Shaping a nanobody against the YoeB mRNA interferase

The starting design is a nanobody that meets its target, a putative YoeB mRNA interferase from the Bacteroidota/Chlorobiota group, with all three of its CDR loops. Every structure here, and every reported gain or loss in binding, is a computational estimate rather than a measurement.

The target sequence: MRLVRLDPDAVRDLAWWKGRHPQSVHKVVDLIDSIQHRPFDGPGNPEPLIGQLKGLWSRRIDDTHWLVYDVTADGIRVLACRYKLDEG

The starting nanobody, numbered sequentially along its chain: DVQLQESGGGSVQAGGSLTLSCTASGLIFYDYVMGWYRQAPGKERELIATILFGVTLEYKDSVQGRFIITRDNTGDNTKSTVTLQMNRLKPEDTAVYYCNTRNLFTGEETWGQGTRVTVSS

The two are predicted to dock like this:
Amino acid sequence: MRLVRLDPDAVRDLAWWKGRHPQSVHKVVDLIDSIQHRPFDGPGNPEPLIGQLKGLWSRRIDDTHWLVYDVTADGIRVLACRYKLDEG
Amino acid sequence: DVQLQESGGGSVQAGGSLTLSCTASGLIFYDYVMGWYRQAPGKERELIATILFGVTLEYKDSVQGRFIITRDNTGDNTKSTVTLQMNRLKPEDTAVYYCNTRNLFTGEETWGQGTRVTVSS
Repeated sequence: MRLVRLDPDAVRDLAWWKGRHPQSVHKVVDLIDSIQHRPFDGPGNPEPLIGQLKGLWSRRIDDTHWLVYDVTADGIRVLACRYKLDEG
Repeated sequence: DVQLQESGGGSVQAGGSLTLSCTASGLIFYDYVMGWYRQAPGKERELIATILFGVTLEYKDSVQGRFIITRDNTGDNTKSTVTLQMNRLKPEDTAVYYCNTRNLFTGEETWGQGTRVTVSS
């Protein structure tokens, strides 16, 4: 089981969720728990990212927001949890 | 205000096990990282393990695999119990162990009174 590190940006994103929609903090933490146990499978439709974010992964939080994370042999780094990927 | 109540310390022979427990009250469960730190005589206080909700964040390298941190996640948003299961204890694990809470957003901390763990060879 890999240990999880939250980037300062991800902590700021959680603070934003708490202020606007506190129940979303629960959802984000539950996704991070899932990533810790199964980094490439599970809830939130895990997908590898492309382009500038190539090498990172995403999980969907809601219709317009994603959790962005990196998986290495040493651990999991959560870079953001209010990221917008809806570019389609 | 956050209040902490620690228990579970004591004396044990090398190779033995102990379980530390810490109950925090007066907090909003999802806002706080909880953890255990220790301080041996003549040394600096050091992080042992931290946990946010059900997600383990950190272990000190020398305890990883021997110590297991868990946290009660069953929906009591005003109380939280964190447990440190310490296995295969060594004399160098002898220290006062402190429970800590840290508000994830503000950084505000609360420390327990400490519980002594003694491991004899």

In CDR1, the binder's Tyr30 rests against the target's Val25 and His26, forming a hydrogen bond with the histidine, while Asp31 makes a salt bridge with the target's Lys18. In CDR2, Phe53 lies on the target's Val29, and Val55 sits against its Val4, Ile32 and Asp33. The binder's Thr56 and Tyr59 both lean on the target's Leu3, and Thr56 also makes a backbone hydrogen bond to its Gln36. From CDR3, Leu104 meets the target's Val11, and Phe105 covers its Leu14, Ala15 and Lys18.

Each round applies substitutions to the working design, the best one so far, and is judged against it.

Round 1 alters the binder by Gly54Met + Leu57Phe, and its predicted grip on the target loosens. Both positions are in CDR2, where Gly54 only grazes the target's Asp33 and Gln36, and Leu57 its Leu3 and Val4. Both substitutions add bulk, but the variant has no reliable pose to show where that bulk goes. The starting design stays.

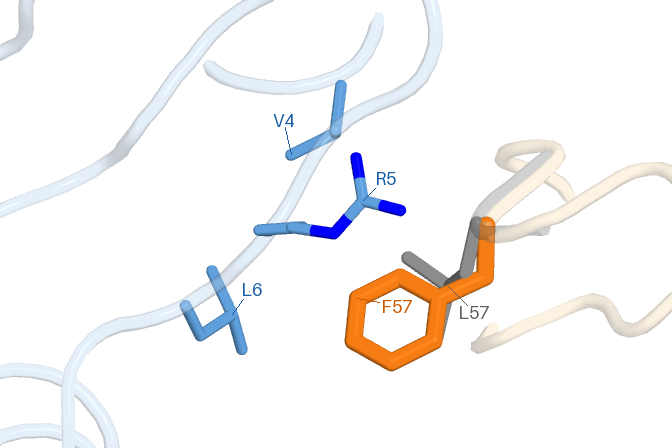
Leu57Phe beside the target's Val4, Arg5 and Leu6, with the old side chain in gray, the new one in orange and target residues in blue. Here and below, any dashes link polar atoms that lie close in one sampled model; some don't hold up in repeat predictions, and the text doesn't count them.

In round 2, Leu57Ile + Phe105Leu is expected to weaken the complex greatly. Phe105 offers a broad ring to the target's helix at Leu14, Ala15 and Lys18, and a smaller leucine may cover it less well. With position 57 changing too and no trustworthy pose, that remains a guess. Neither substitution is kept.

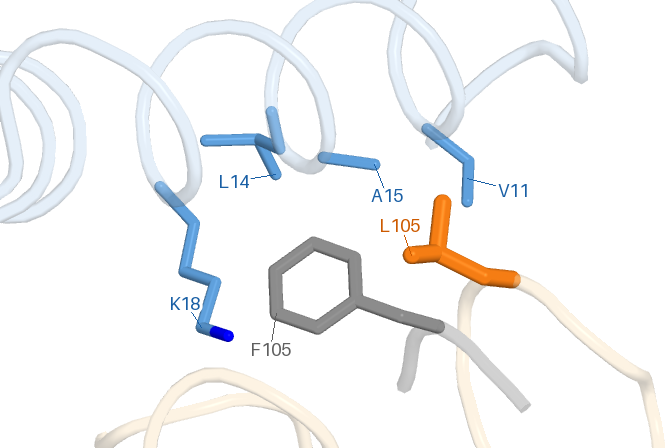
Phe105Leu with the target's Val11, Leu14, Ala15 and Lys18.

With Thr56Lys + Leu57Gln in round 3, the binder's modelled hold becomes far weaker. The original residues lie by the target's hydrophobic Leu3 and Val4, which may be poor company for a charged lysine and a polar glutamine. The variant cannot be placed with confidence and is set aside.

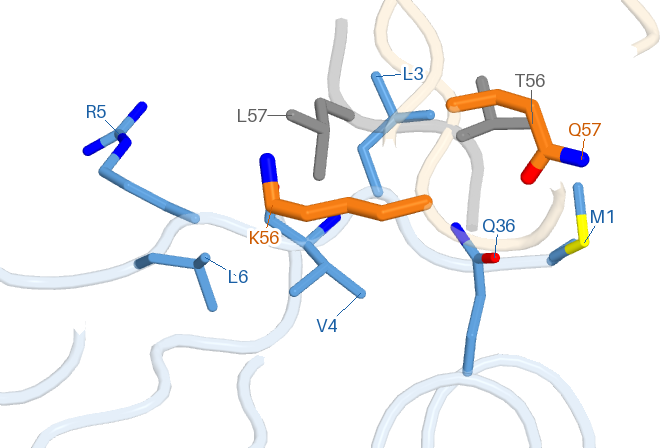
Thr56Lys + Leu57Gln laid onto the earlier design's pose, near the target's Leu3, Val4 and Gln36.

For round 4, the model says that Thr56Leu + Tyr59Val likely enhances binding by a large margin. Both new side chains still lie against the target's Leu3. Leu56 keeps the backbone hydrogen bond to Gln36 and adds one between its own backbone and that of the target's Val4, in a strand. Elsewhere, the binder's Tyr30 trades its hydrogen bond to His26 for one to the target's Asp30.

Aliphatic side chains may nestle around Leu3 in a way that lets the two backbones meet, though the credit belongs to the pair. This variant becomes the working design, and its Leu57 now sits firmly against the target's Val4.

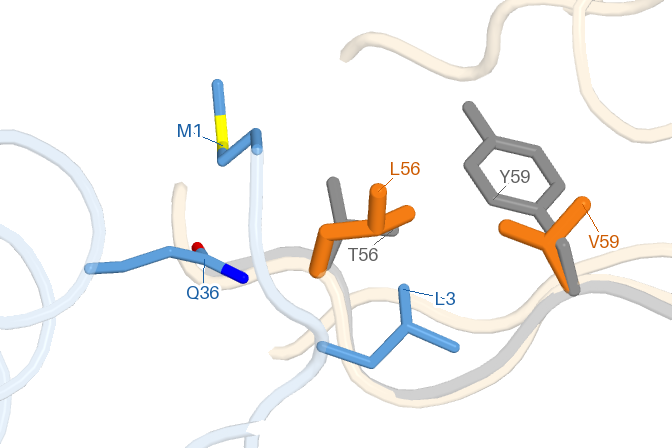
Thr56Leu + Tyr59Val with the target's Met1, Leu3 and Gln36.

Round 5 brings Gly54Met + Leu57Phe to this new background, and the variant is predicted to bind far worse. Met54 merely brushes the target's Asp33 and Gln36, as glycine does. Phe57 leaves Val4 for the target's Arg5 and Leu6, and the binder's Tyr30 loses its bond to Asp30. The ring may not fit where leucine sits, and the pair is dropped.

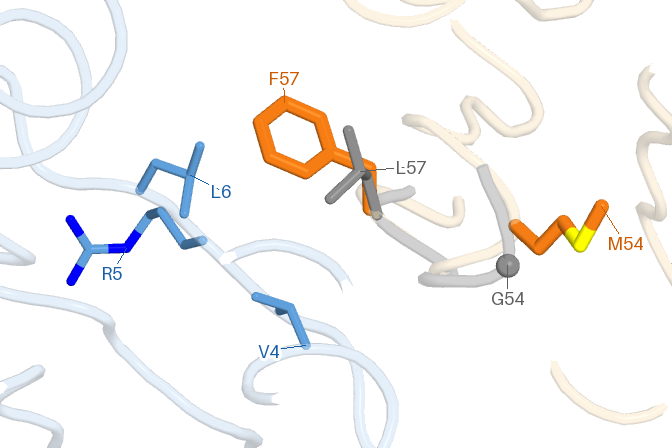
Leu57Phe + Gly54Met, with the target's Val4, Arg5 and Leu6.

Round 6 changes the binder by Leu52Ala + Leu57Phe, which sharply loosens its predicted grip. Leu52, in CDR2, has only glancing contact with the target's Leu6 and Val29, while Leu57 rests on Val4. No dependable pose emerges, so the working design stands. Phe57 is a suspect, but this pair cannot settle the matter.

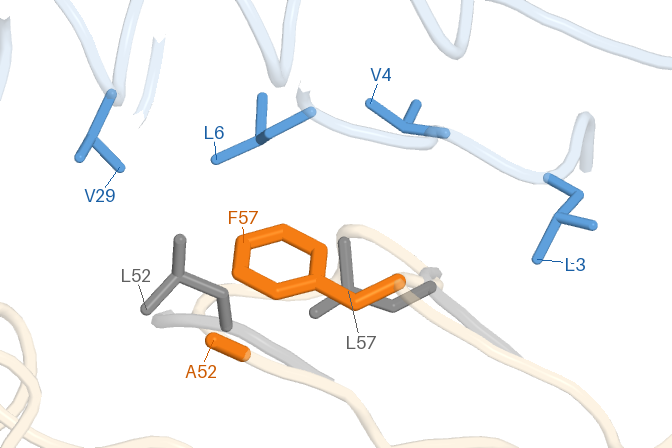
Leu57Phe + Leu52Ala near the target's Leu3, Val4, Leu6 and Val29.

In round 7, Asp31His + Leu57Ile is expected to leave a much weaker complex. Histidine removes the negative charge that pairs with the target's Lys18, and isoleucine moves a branch closer to the backbone beside Val4. Either could matter, and the pose is too uncertain to tell. Both are discarded.

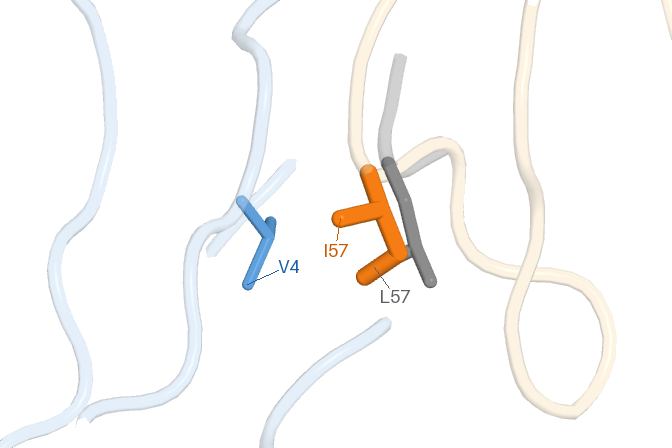
Leu57Ile next to the target's Val4.

With Leu57Phe alone in round 8, the modelled hold slackens greatly. The ring again gives up the target's Val4, this time lying on Leu6, and the binder's Tyr30 loses both its contact with Val29 and its bond to Asp30. This suggests that a ring here disturbs how the whole binder sits. Leu57 stays, and Phe57 could by itself account for the losses in rounds 5 and 6.

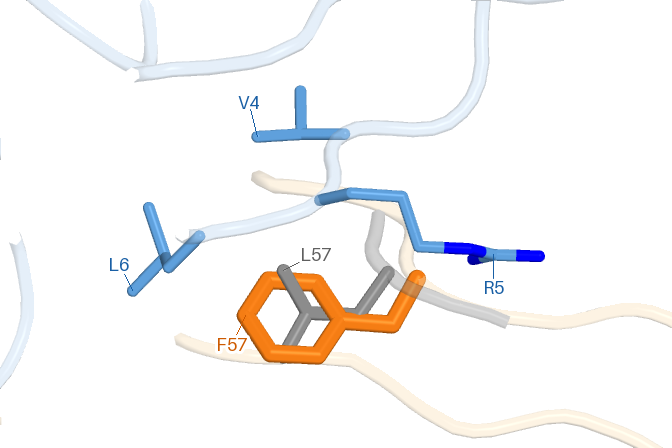
Leu57Phe with the target's Val4, Arg5 and Leu6.

From what the model says in round 9, Tyr30Ser + Leu52Ile likely diminishes binding severely. Tyr30 spans the target's His26 and Val29 and reaches Asp30, whereas serine only skims Val25. Ile52 makes no lasting contact with the target. The missing aromatic surface is the more obvious explanation, though it is not tested alone, and the pair is rejected.

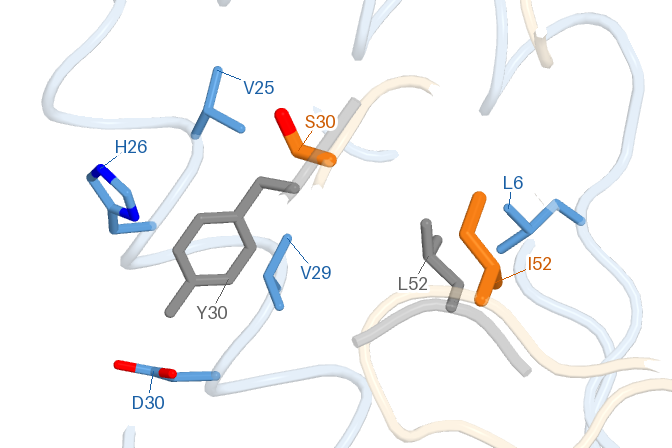
Tyr30Ser + Leu52Ile with the target's Leu6, Val25, His26, Val29 and Asp30.

The Val55Ala + Val59Ile variant of round 10 is predicted to bind worse. Val55 bridges the target's strand at Val4 and its helix at Ile32 and Asp33, but alanine reaches only Val4. Ile59, although larger than valine, hardly meets Leu3. The binder's Leu56 picks up the target's Met1, while Tyr30 loses its bond to Asp30. Thinner packing at both changed positions plausibly explains the decline, and the valines remain.

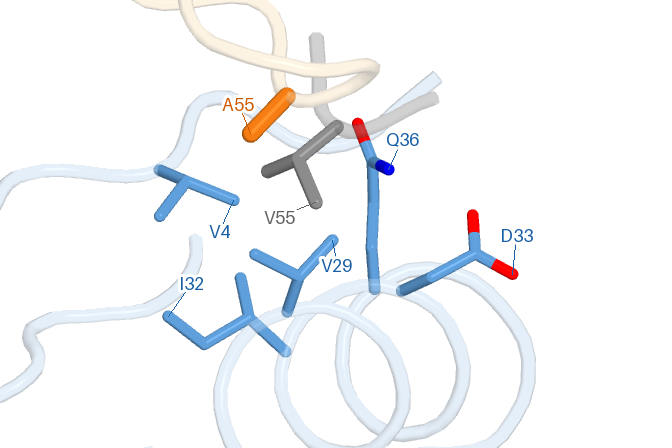
Val55Ala among the target's Val4, Val29, Ile32, Asp33 and Gln36.

Round 11 alters CDR2 by Glu58Arg, and the computed grip becomes far looser. Both side chains make only passing contact with the target's Leu3. The binder's Tyr30 gains contact with Val25 and loses its bond to Asp30. These small shifts do not explain so large an effect, although the charge reversal may contribute. Glu58 is retained.

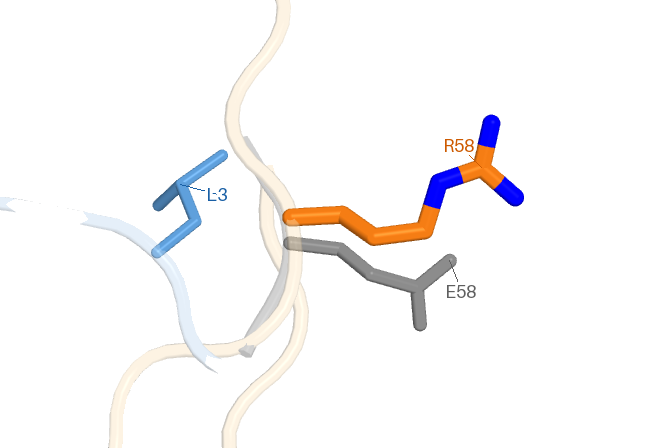
Glu58Arg beside the target's Leu3.

In round 12, Leu52Ala + Gly54Met is expected to strengthen the complex. Ala52 has no persistent contact with the target, and Met54 still only grazes Asp33 and Gln36. The differences appear in other loops, where the binder's Tyr30 gains the target's Val25 and Phe105 gains its Val11. Tyr30 also loses the bond to Asp30, so that bond seems dispensable.

The pair may help indirectly by adjusting how CDR2 seats the binder, and it is carried into the working design. Each substitution has appeared before in a losing variant, but always alongside Leu57Phe.

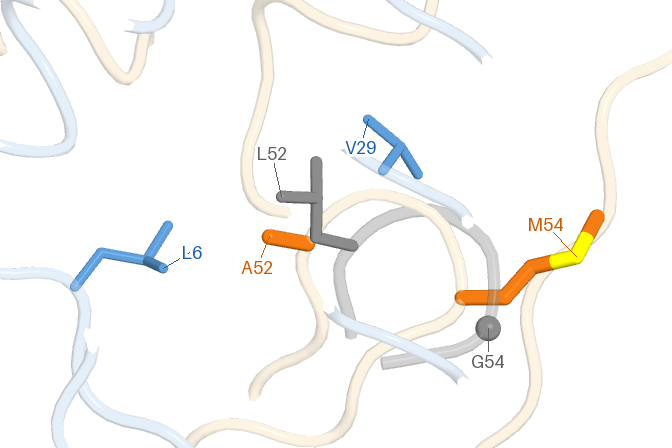
Gly54Met + Leu52Ala, with the target's Leu6 and Val29.

With Asp31Glu + Leu56Thr in round 13, the predicted hold weakens greatly. Glu31 preserves the salt bridge to the target's Lys18. Thr56 keeps the Leu3 contact and the backbone pairing with Val4 but loses the hydrogen bond to Gln36, which the binder's Val55 now leans against. So much survives that the contacts hardly explain the size of the loss. The longer acid or the less hydrophobic threonine could be responsible, and neither is adopted.

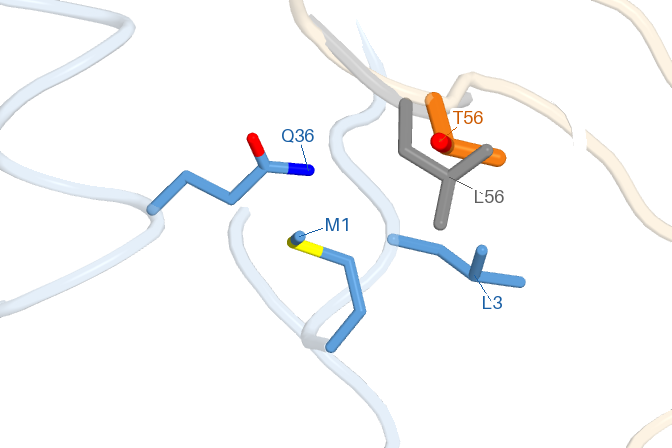
Leu56Thr with the target's Met1, Leu3 and Gln36.

According to the model, round 14's Tyr30Gln + Val55Trp likely reduces binding by a wide margin. Gln30 just brushes the target's His26, where tyrosine covers Val25, His26 and Val29. Trp55 keeps valine's partners and adds the target's Leu6 and Val29. Either that wider reach fails to make up for the lost tyrosine, or tryptophan crowds the site. The working design is unchanged.

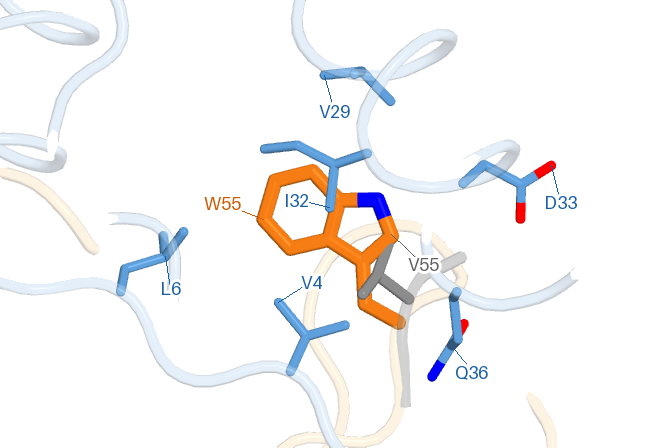
Val55Trp with the target's Val4, Leu6, Val29, Ile32 and Asp33.

The Phe53Trp variant of round 15 is predicted to bind better. By now the binder's Phe53 lies against the target's Leu6 and Val29. Tryptophan keeps both and extends to Leu14 and Ile32. Its larger ring system appears to fill more of the hydrophobic patch between the target's strand and helices. As the only substitution, it earns the credit and joins the working design.

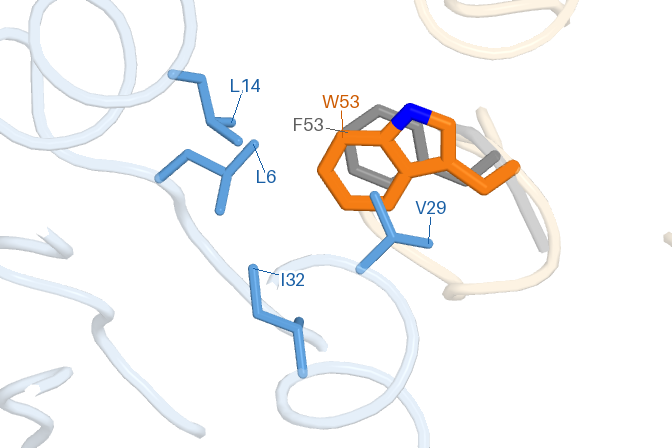
Phe53Trp among the target's Leu6, Leu14, Val29 and Ile32.

Round 16 alters the binder by Asp31His alone, and its predicted grip loosens drastically, leaving no reliable pose. A mostly neutral histidine cannot replace aspartate's salt bridge to the target's Lys18, which is the likely cause and could also explain round 7. Asp31 stays.

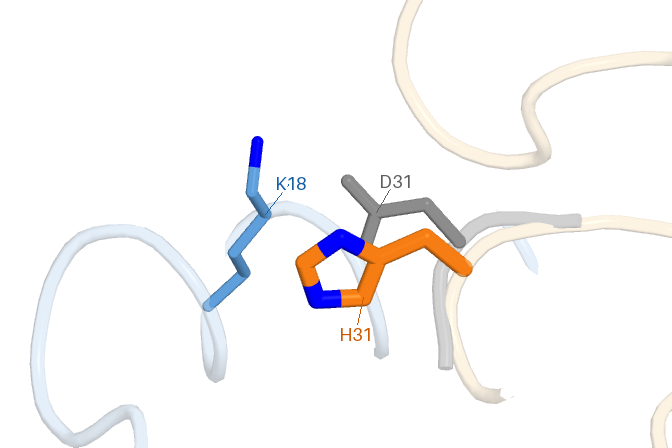
Asp31His facing the target's Lys18.

In round 17, Tyr30Asn + Asp31Gly is expected to weaken the complex severely. It removes both the ring that covers the target's Val25, His26 and Val29 and the charge that pairs with Lys18. The variant has no convincing pose, consistent with CDR1 losing its anchors, and it is not kept.

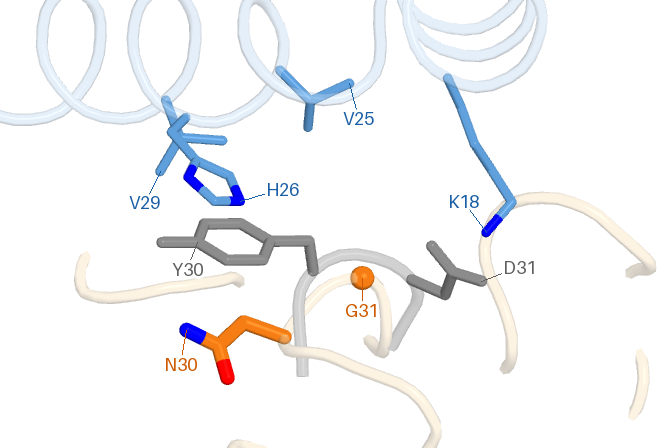
Tyr30Asn + Asp31Gly laid onto the earlier design's pose, with the target's Lys18, Val25, His26 and Val29.

The best design overall is the one from round 15, carrying Leu52Ala + Phe53Trp + Gly54Met + Thr56Leu + Tyr59Val, all in CDR2. Its interface is modelled with confidence, and it is predicted to bind far better than the starting design.

Its sequence: DVQLQESGGGSVQAGGSLTLSCTASGLIFYDYVMGWYRQAPGKERELIATIAWMVLLEVKDSVQGRFIITRDNTGDNTKSTVTLQMNRLKPEDTAVYYCNTRNLFTGEETWGQGTRVTVSS

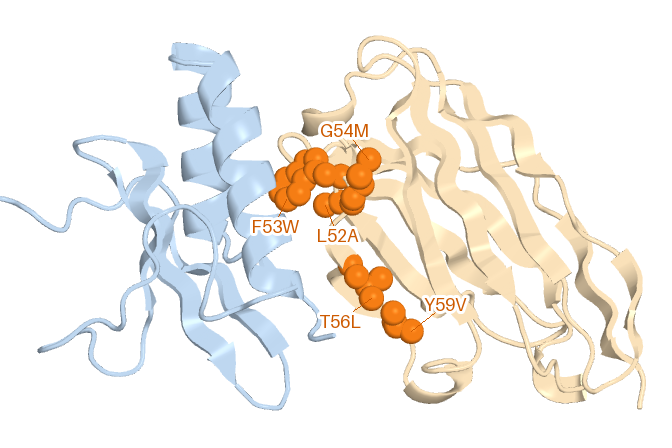
The whole final complex, with the target in pale blue, the binder in pale orange and the side chains that differ from the start as orange spheres.

For this target, the predictions favor a largely hydrophobic interface with a few well-placed polar links. CDR2 does best with a large aromatic, Trp53, against the target's Leu6, Leu14, Val29 and Ile32, and with medium-sized aliphatic residues along the target's N-terminal stretch. Val55 fits between strand and helix, Leu56 rests on Leu3 with backbone hydrogen bonds to Val4 and Gln36, and Leu57 sits on Val4. Val59 is favored together with Leu56, and Ala52 together with Met54.

In CDR1, the predictions favor the aromatic Tyr30 over the target's Val25, His26 and Val29, and the short, acidic Asp31 opposite Lys18. In CDR3, the hydrophobic Leu104 and Phe105 remain against the helix running from the target's Val11 to Lys18.

The clearest substitutions to avoid, each predicted to be costly on its own, are Leu57Phe, Glu58Arg and Asp31His. On the weaker evidence of paired changes, the predictions also discourage smaller polar residues at binder position 30, alanine or tryptophan at 55, charged or polar residues at 56 and 57, and a smaller side chain at 105.